Substitutions in a nanobody directed at an Lrp/AsnC family regulator

The target was an Lrp/AsnC family transcriptional regulator from Actinomycetes.

Target sequence: MDLAPAQFGFHATAYLWLTVTPGDLDATGTALSLPPETTFTAAVTGAANLLVTVTCRDTEDLYTFITTKVGVLPAVRQVEVVPVLHRLKQAGTRVHNGRLVLD

Starting nanobody, numbered sequentially along the chain: EVQLQASGGGLVQAGGSLRLSCAASRSISSLNLMGWYRQAPGKQRELVASILRTGFTLYPDSVKGRFAISRDNAENTVYLQMNSLKPEDTAVYYCNTLDSDNEFFWGQGTQVTVSS

All structures and binding effects described here were computed, not measured.

The first round compared F104V with the starting design, and predicted binding favored the starting design. In the binder's CDR3, F104 had packed against target I66 and V79, whereas the valine variant gave no reliable pose. A short, branched side chain may have been unable to reach across this hydrophobic patch.

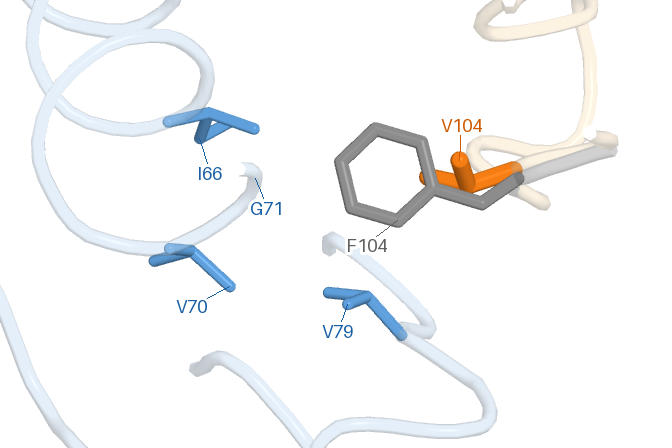
F104V laid onto the earlier pose near target I66, G71 and V79, with the old side chain gray, the new one orange and target residues blue. In every panel, a dashed line is a polar contact in that particular model; some don't hold up in repeat predictions, and the text doesn't count them.

With L52M, the binder was predicted to bind more avidly, and this became the best design so far. Methionine kept the CDR2 leucine's packing against target E60 and Y63, while binder N32 gained packing and a hydrogen bond with Y63. The flexible, unbranched side chain may have let the neighboring loops settle around that tyrosine.

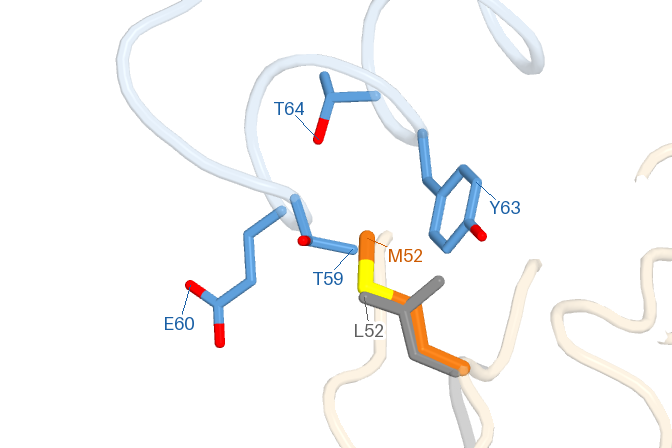
L52M with target T59, E60, Y63 and T64.

The N102S variant was predicted to associate less readily than the best design so far and was dropped. The CDR3 asparagine had hydrogen-bonded to target Y63 and packed against V81. No dependable pose emerged for serine, which is also polar but was perhaps too short to serve both residues.

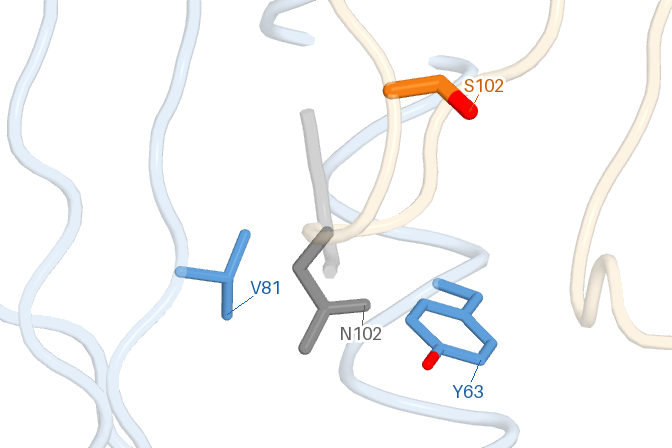
N102S laid onto the earlier pose, with target Y63 and V81.

N102I against the best design so far also left the predicted advantage with the latter. Isoleucine offers hydrophobic surface but cannot reproduce the side-chain hydrogen bond to target Y63, and its pose was likewise uncertain. Hydrophobicity alone appeared insufficient at this position.

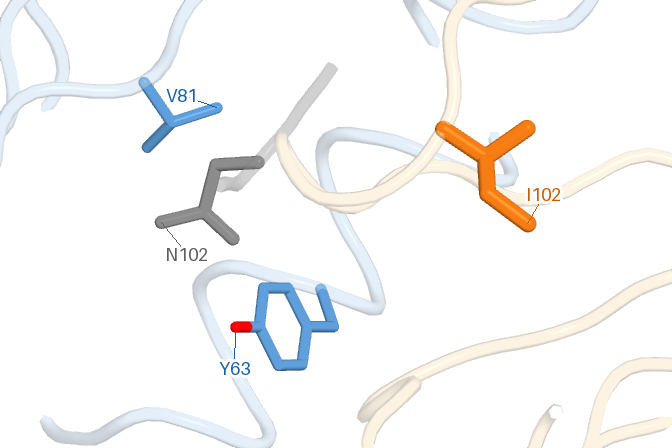
N102I laid onto the earlier pose, with target Y63 and V81.

With F56K/N102Y/F104M, the binder was expected to bind more avidly, and all three substitutions were carried forward. In CDR2, K56 kept the phenylalanine's packing against target E60 and added a salt bridge. Y102 gave up the hydrogen bond to target Y63 but packed against V81 and P83, with a backbone-to-backbone hydrogen bond to V81. M104 lost the phenylalanine's contacts with target I66 and G71 but kept V79 and bonded to it, again backbone to backbone. Binder framework residue R45 also gained packing against target P74. The backbone bonds suggested that CDR3 had paired with the edge of a target strand, although the improvement could not be assigned to any one substitution.

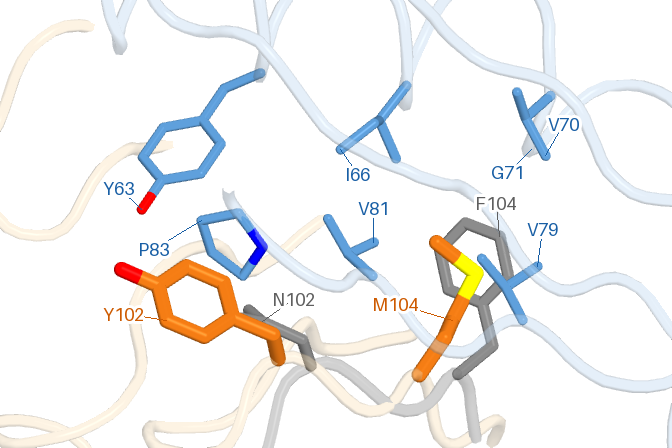
N102Y/F104M with target Y63, I66, V79, V81 and P83.

The L58N variant was predicted to associate about as readily as the best design so far and was not kept. The CDR2 leucine had only grazed target T64, T67 and T68, and asparagine grazed T64 alone. Binder L98 picked up packing against target V81. Position 58 seemed too peripheral for the change in polarity to matter.

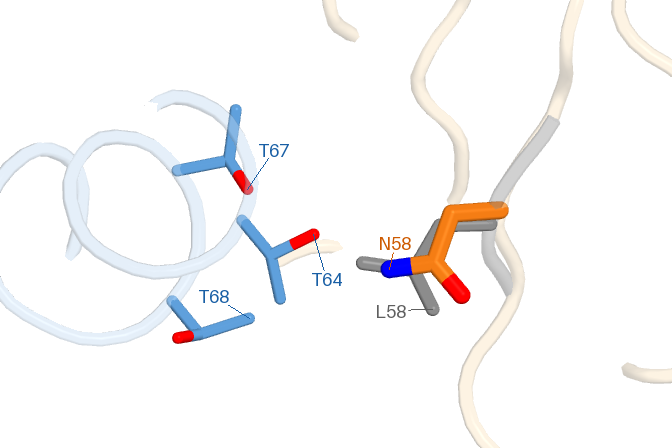
L58N with target T64, T67 and T68.

For Y102V, the comparison of predicted binding went heavily in favor of the best design so far. The tyrosine had covered target V81 and P83 while its backbone bonded to V81, and the valine variant could not be placed with confidence. As with isoleucine, a branched aliphatic side chain seemed a poor fit here.

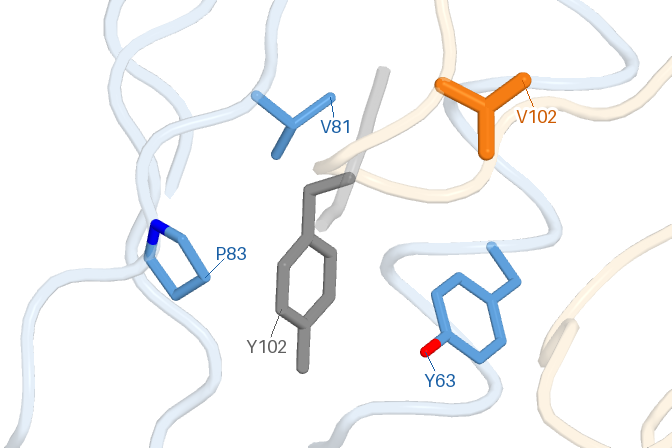
Y102V laid onto the earlier pose, with target Y63, V81 and P83.

With D101T, the binder was expected to bind much as before, so D101 stayed. This CDR3 aspartate had only brushed target V81, and threonine made no consistent contact. Elsewhere, binder L98 gained packing against target V81 and binder R45 lost it against V72. The negative charge at 101 appeared to contribute little.

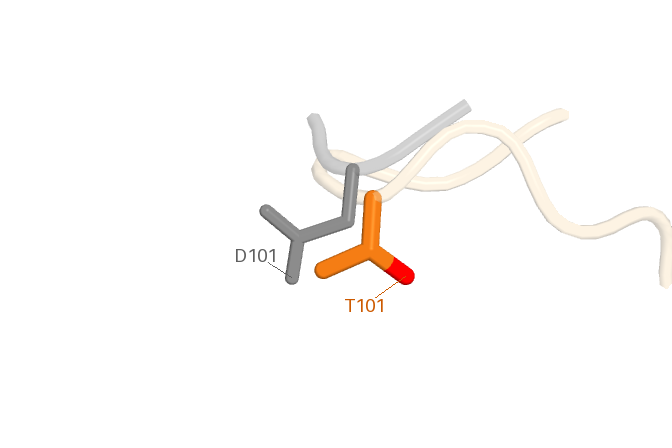
D101T, with no target residue close enough to be drawn.

The K56R variant was modelled as associating about as readily as the best design so far, which retained its lysine. Arginine reproduced both the packing and the salt bridge with target E60, suggesting that either long, positively charged side chain could serve.

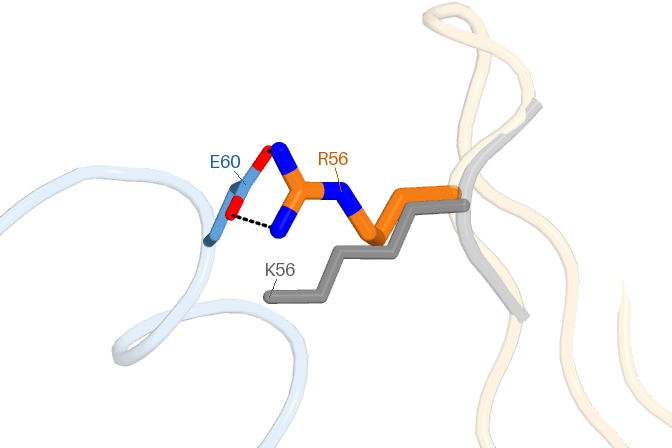
K56R with target E60.

Setting S50I against the best design so far gave the latter a large predicted advantage. The CDR2 serine had scarcely reached target T67, whereas isoleucine packed against it. Binder T54 gained a hydrogen bond to target E60, and binder Y102 gained packing against Y63. However, framework L47 lost target T67, and R45 lost V72 and P74. The added bulk may have shifted the binder and lifted its framework from the target.

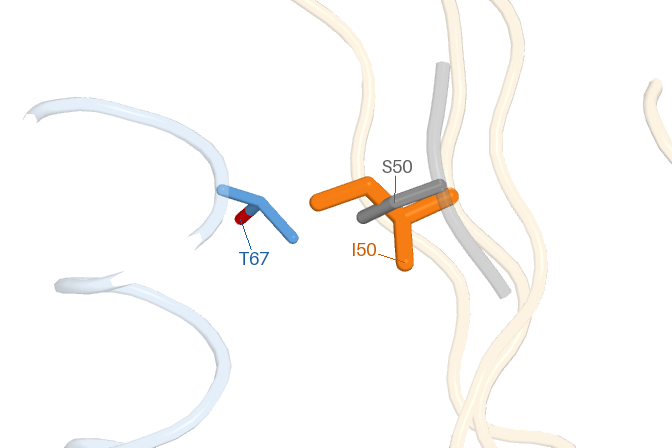
S50I with target T67.

With K56Y, the binder was predicted to bind less avidly, and the substitution was discarded. Tyrosine still packed against target E60 but could not form the salt bridge. Together with the tolerance of arginine, this pointed to positive charge as the useful property at 56.

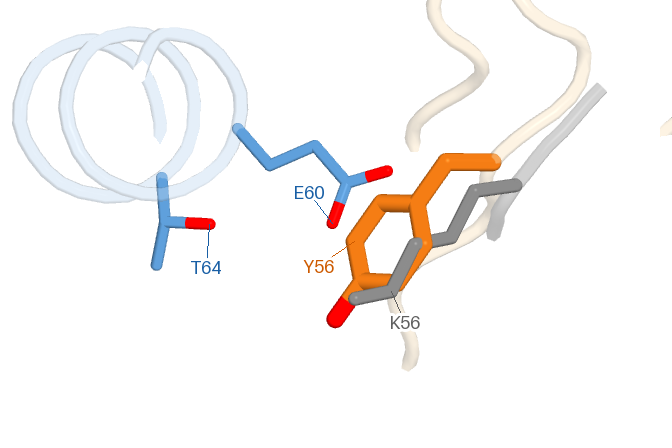
K56Y with target E60 and T64.

The N32R variant was predicted to associate more readily and became the best design so far. In CDR1, arginine packed against and hydrogen-bonded to target Y63, just as asparagine had, so the contacts did not explain the gain. A guanidinium group can interact favorably with an aromatic ring, which was one possible reason.

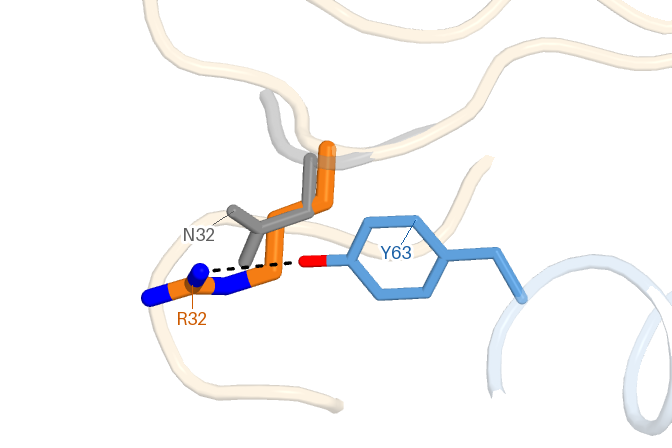
N32R with target Y63.

E103R against the best design so far gave the predicted advantage to the variant, which was carried forward. The CDR3 glutamate had placed a negative charge close to target E80. Arginine packed against E80 and formed a salt bridge with it, probably turning a repulsion into an attraction.

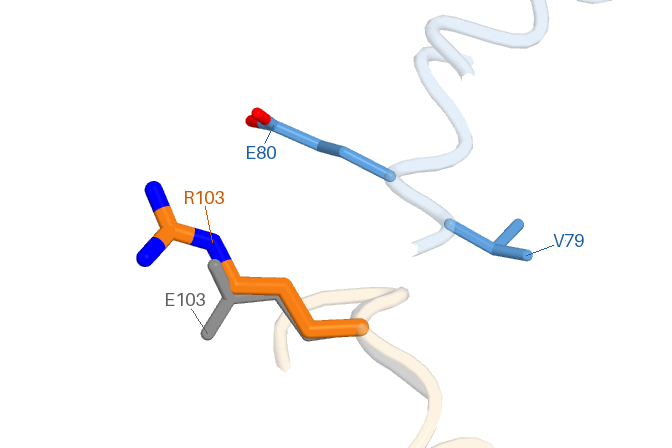
E103R with target V79 and E80.

With S50P, the binder was expected to bind less avidly, and serine was retained. Like isoleucine, proline packed against target T67, which serine had only skimmed. Proline also removes a backbone hydrogen-bond donor and may have strained the binder. Neither replacement turned closer contact with T67 into a predicted benefit.

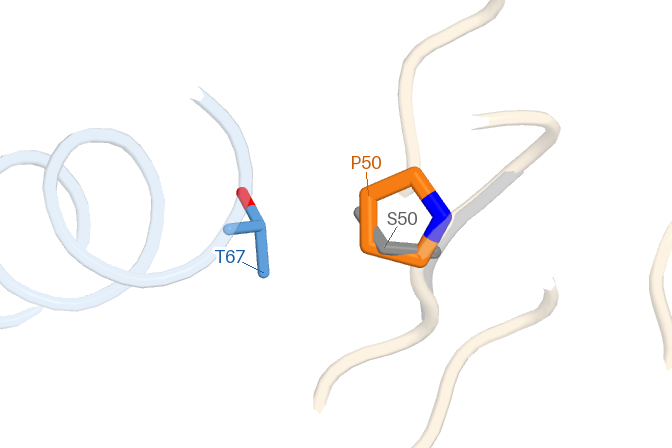
S50P with target T67.

The M52Y variant was predicted to associate about as readily as the best design so far and was not adopted. Tyrosine kept the packing against target E60 and Y63 and added hydrogen bonding to the side chain and backbone of T64. Binder R32 regained its hydrogen bond to Y63, which had not persisted in the best design so far. Meanwhile, binder L33 lost its packing against target T67, and R103 lost its salt bridge with E80. The gains and losses may have cancelled.

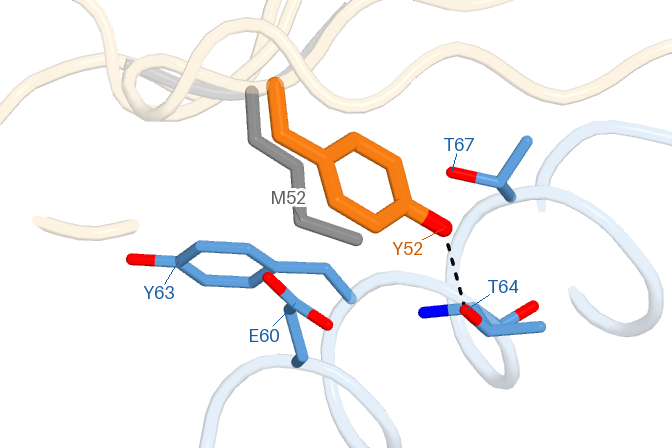
M52Y with target E60, Y63, T64 and T67.

For Y102R, predicted binding strongly favored the best design so far. Arginine kept the backbone hydrogen bond with target V81 and the packing against V81 and P83, so the contacts did not account for the loss. A flexible, charged side chain may have suited this nonpolar surface less well than a flat ring.

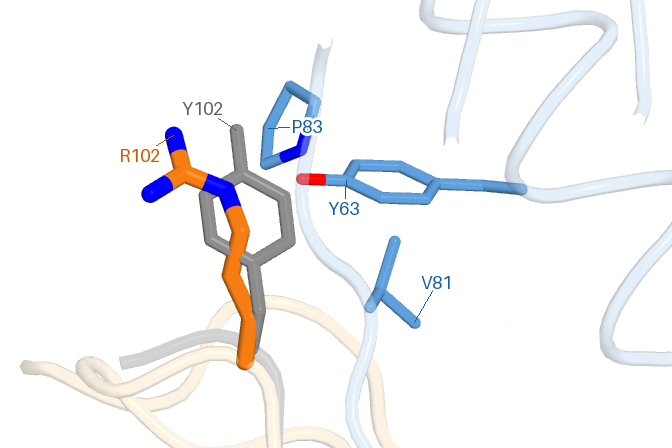
Y102R with target Y63, V81 and P83.

The best design overall was N32R/L52M/F56K/N102Y/E103R/F104M. It was predicted to bind far better than the starting design, and its interface was modelled with confidence.

Final sequence: EVQLQASGGGLVQAGGSLRLSCAASRSISSLRLMGWYRQAPGKQRELVASIMRTGKTLYPDSVKGRFAISRDNAENTVYLQMNSLKPEDTAVYYCNTLDSDYRMFWGQGTQVTVSS

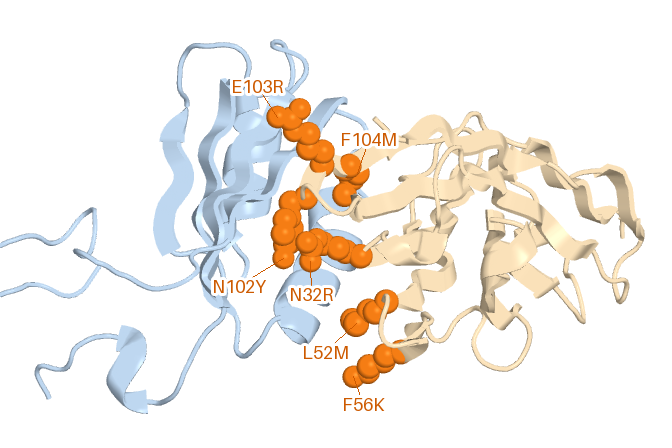
The whole final complex, with the target pale blue, the binder pale orange and side chains that differ from the start as orange spheres.

Overall, the predictions favored a binder that covered the target's helical face at E60, Y63 and T67 and paired CDR3 with the strand running from V79 to P83. Binder R32, L33, M52 and L98 surrounded target Y63, with arginine preferred to asparagine at 32, and methionine preferred to leucine and matched by tyrosine at 52. Along the strand, the favored arrangement placed tyrosine at 102 against target V81 and P83, and a long hydrophobic side chain at 104 against V79. Positive charges were favored opposite the target's glutamates: lysine or arginine at 56 for E60, and arginine at 103 for E80. Framework Y37, R45, L47 and W106 completed the interface over target T67, G71, V72 and P74, with Y37 hydrogen-bonded to the T67 backbone, although these positions were never varied.

The predictions were indifferent to the substitutions tried at binder positions 58 and 101. They disfavored replacing the small serine at 50 with isoleucine or proline, removing the charge at 56, leaving an acidic residue at 103, placing valine at 104, and placing serine, isoleucine, valine or arginine at 102.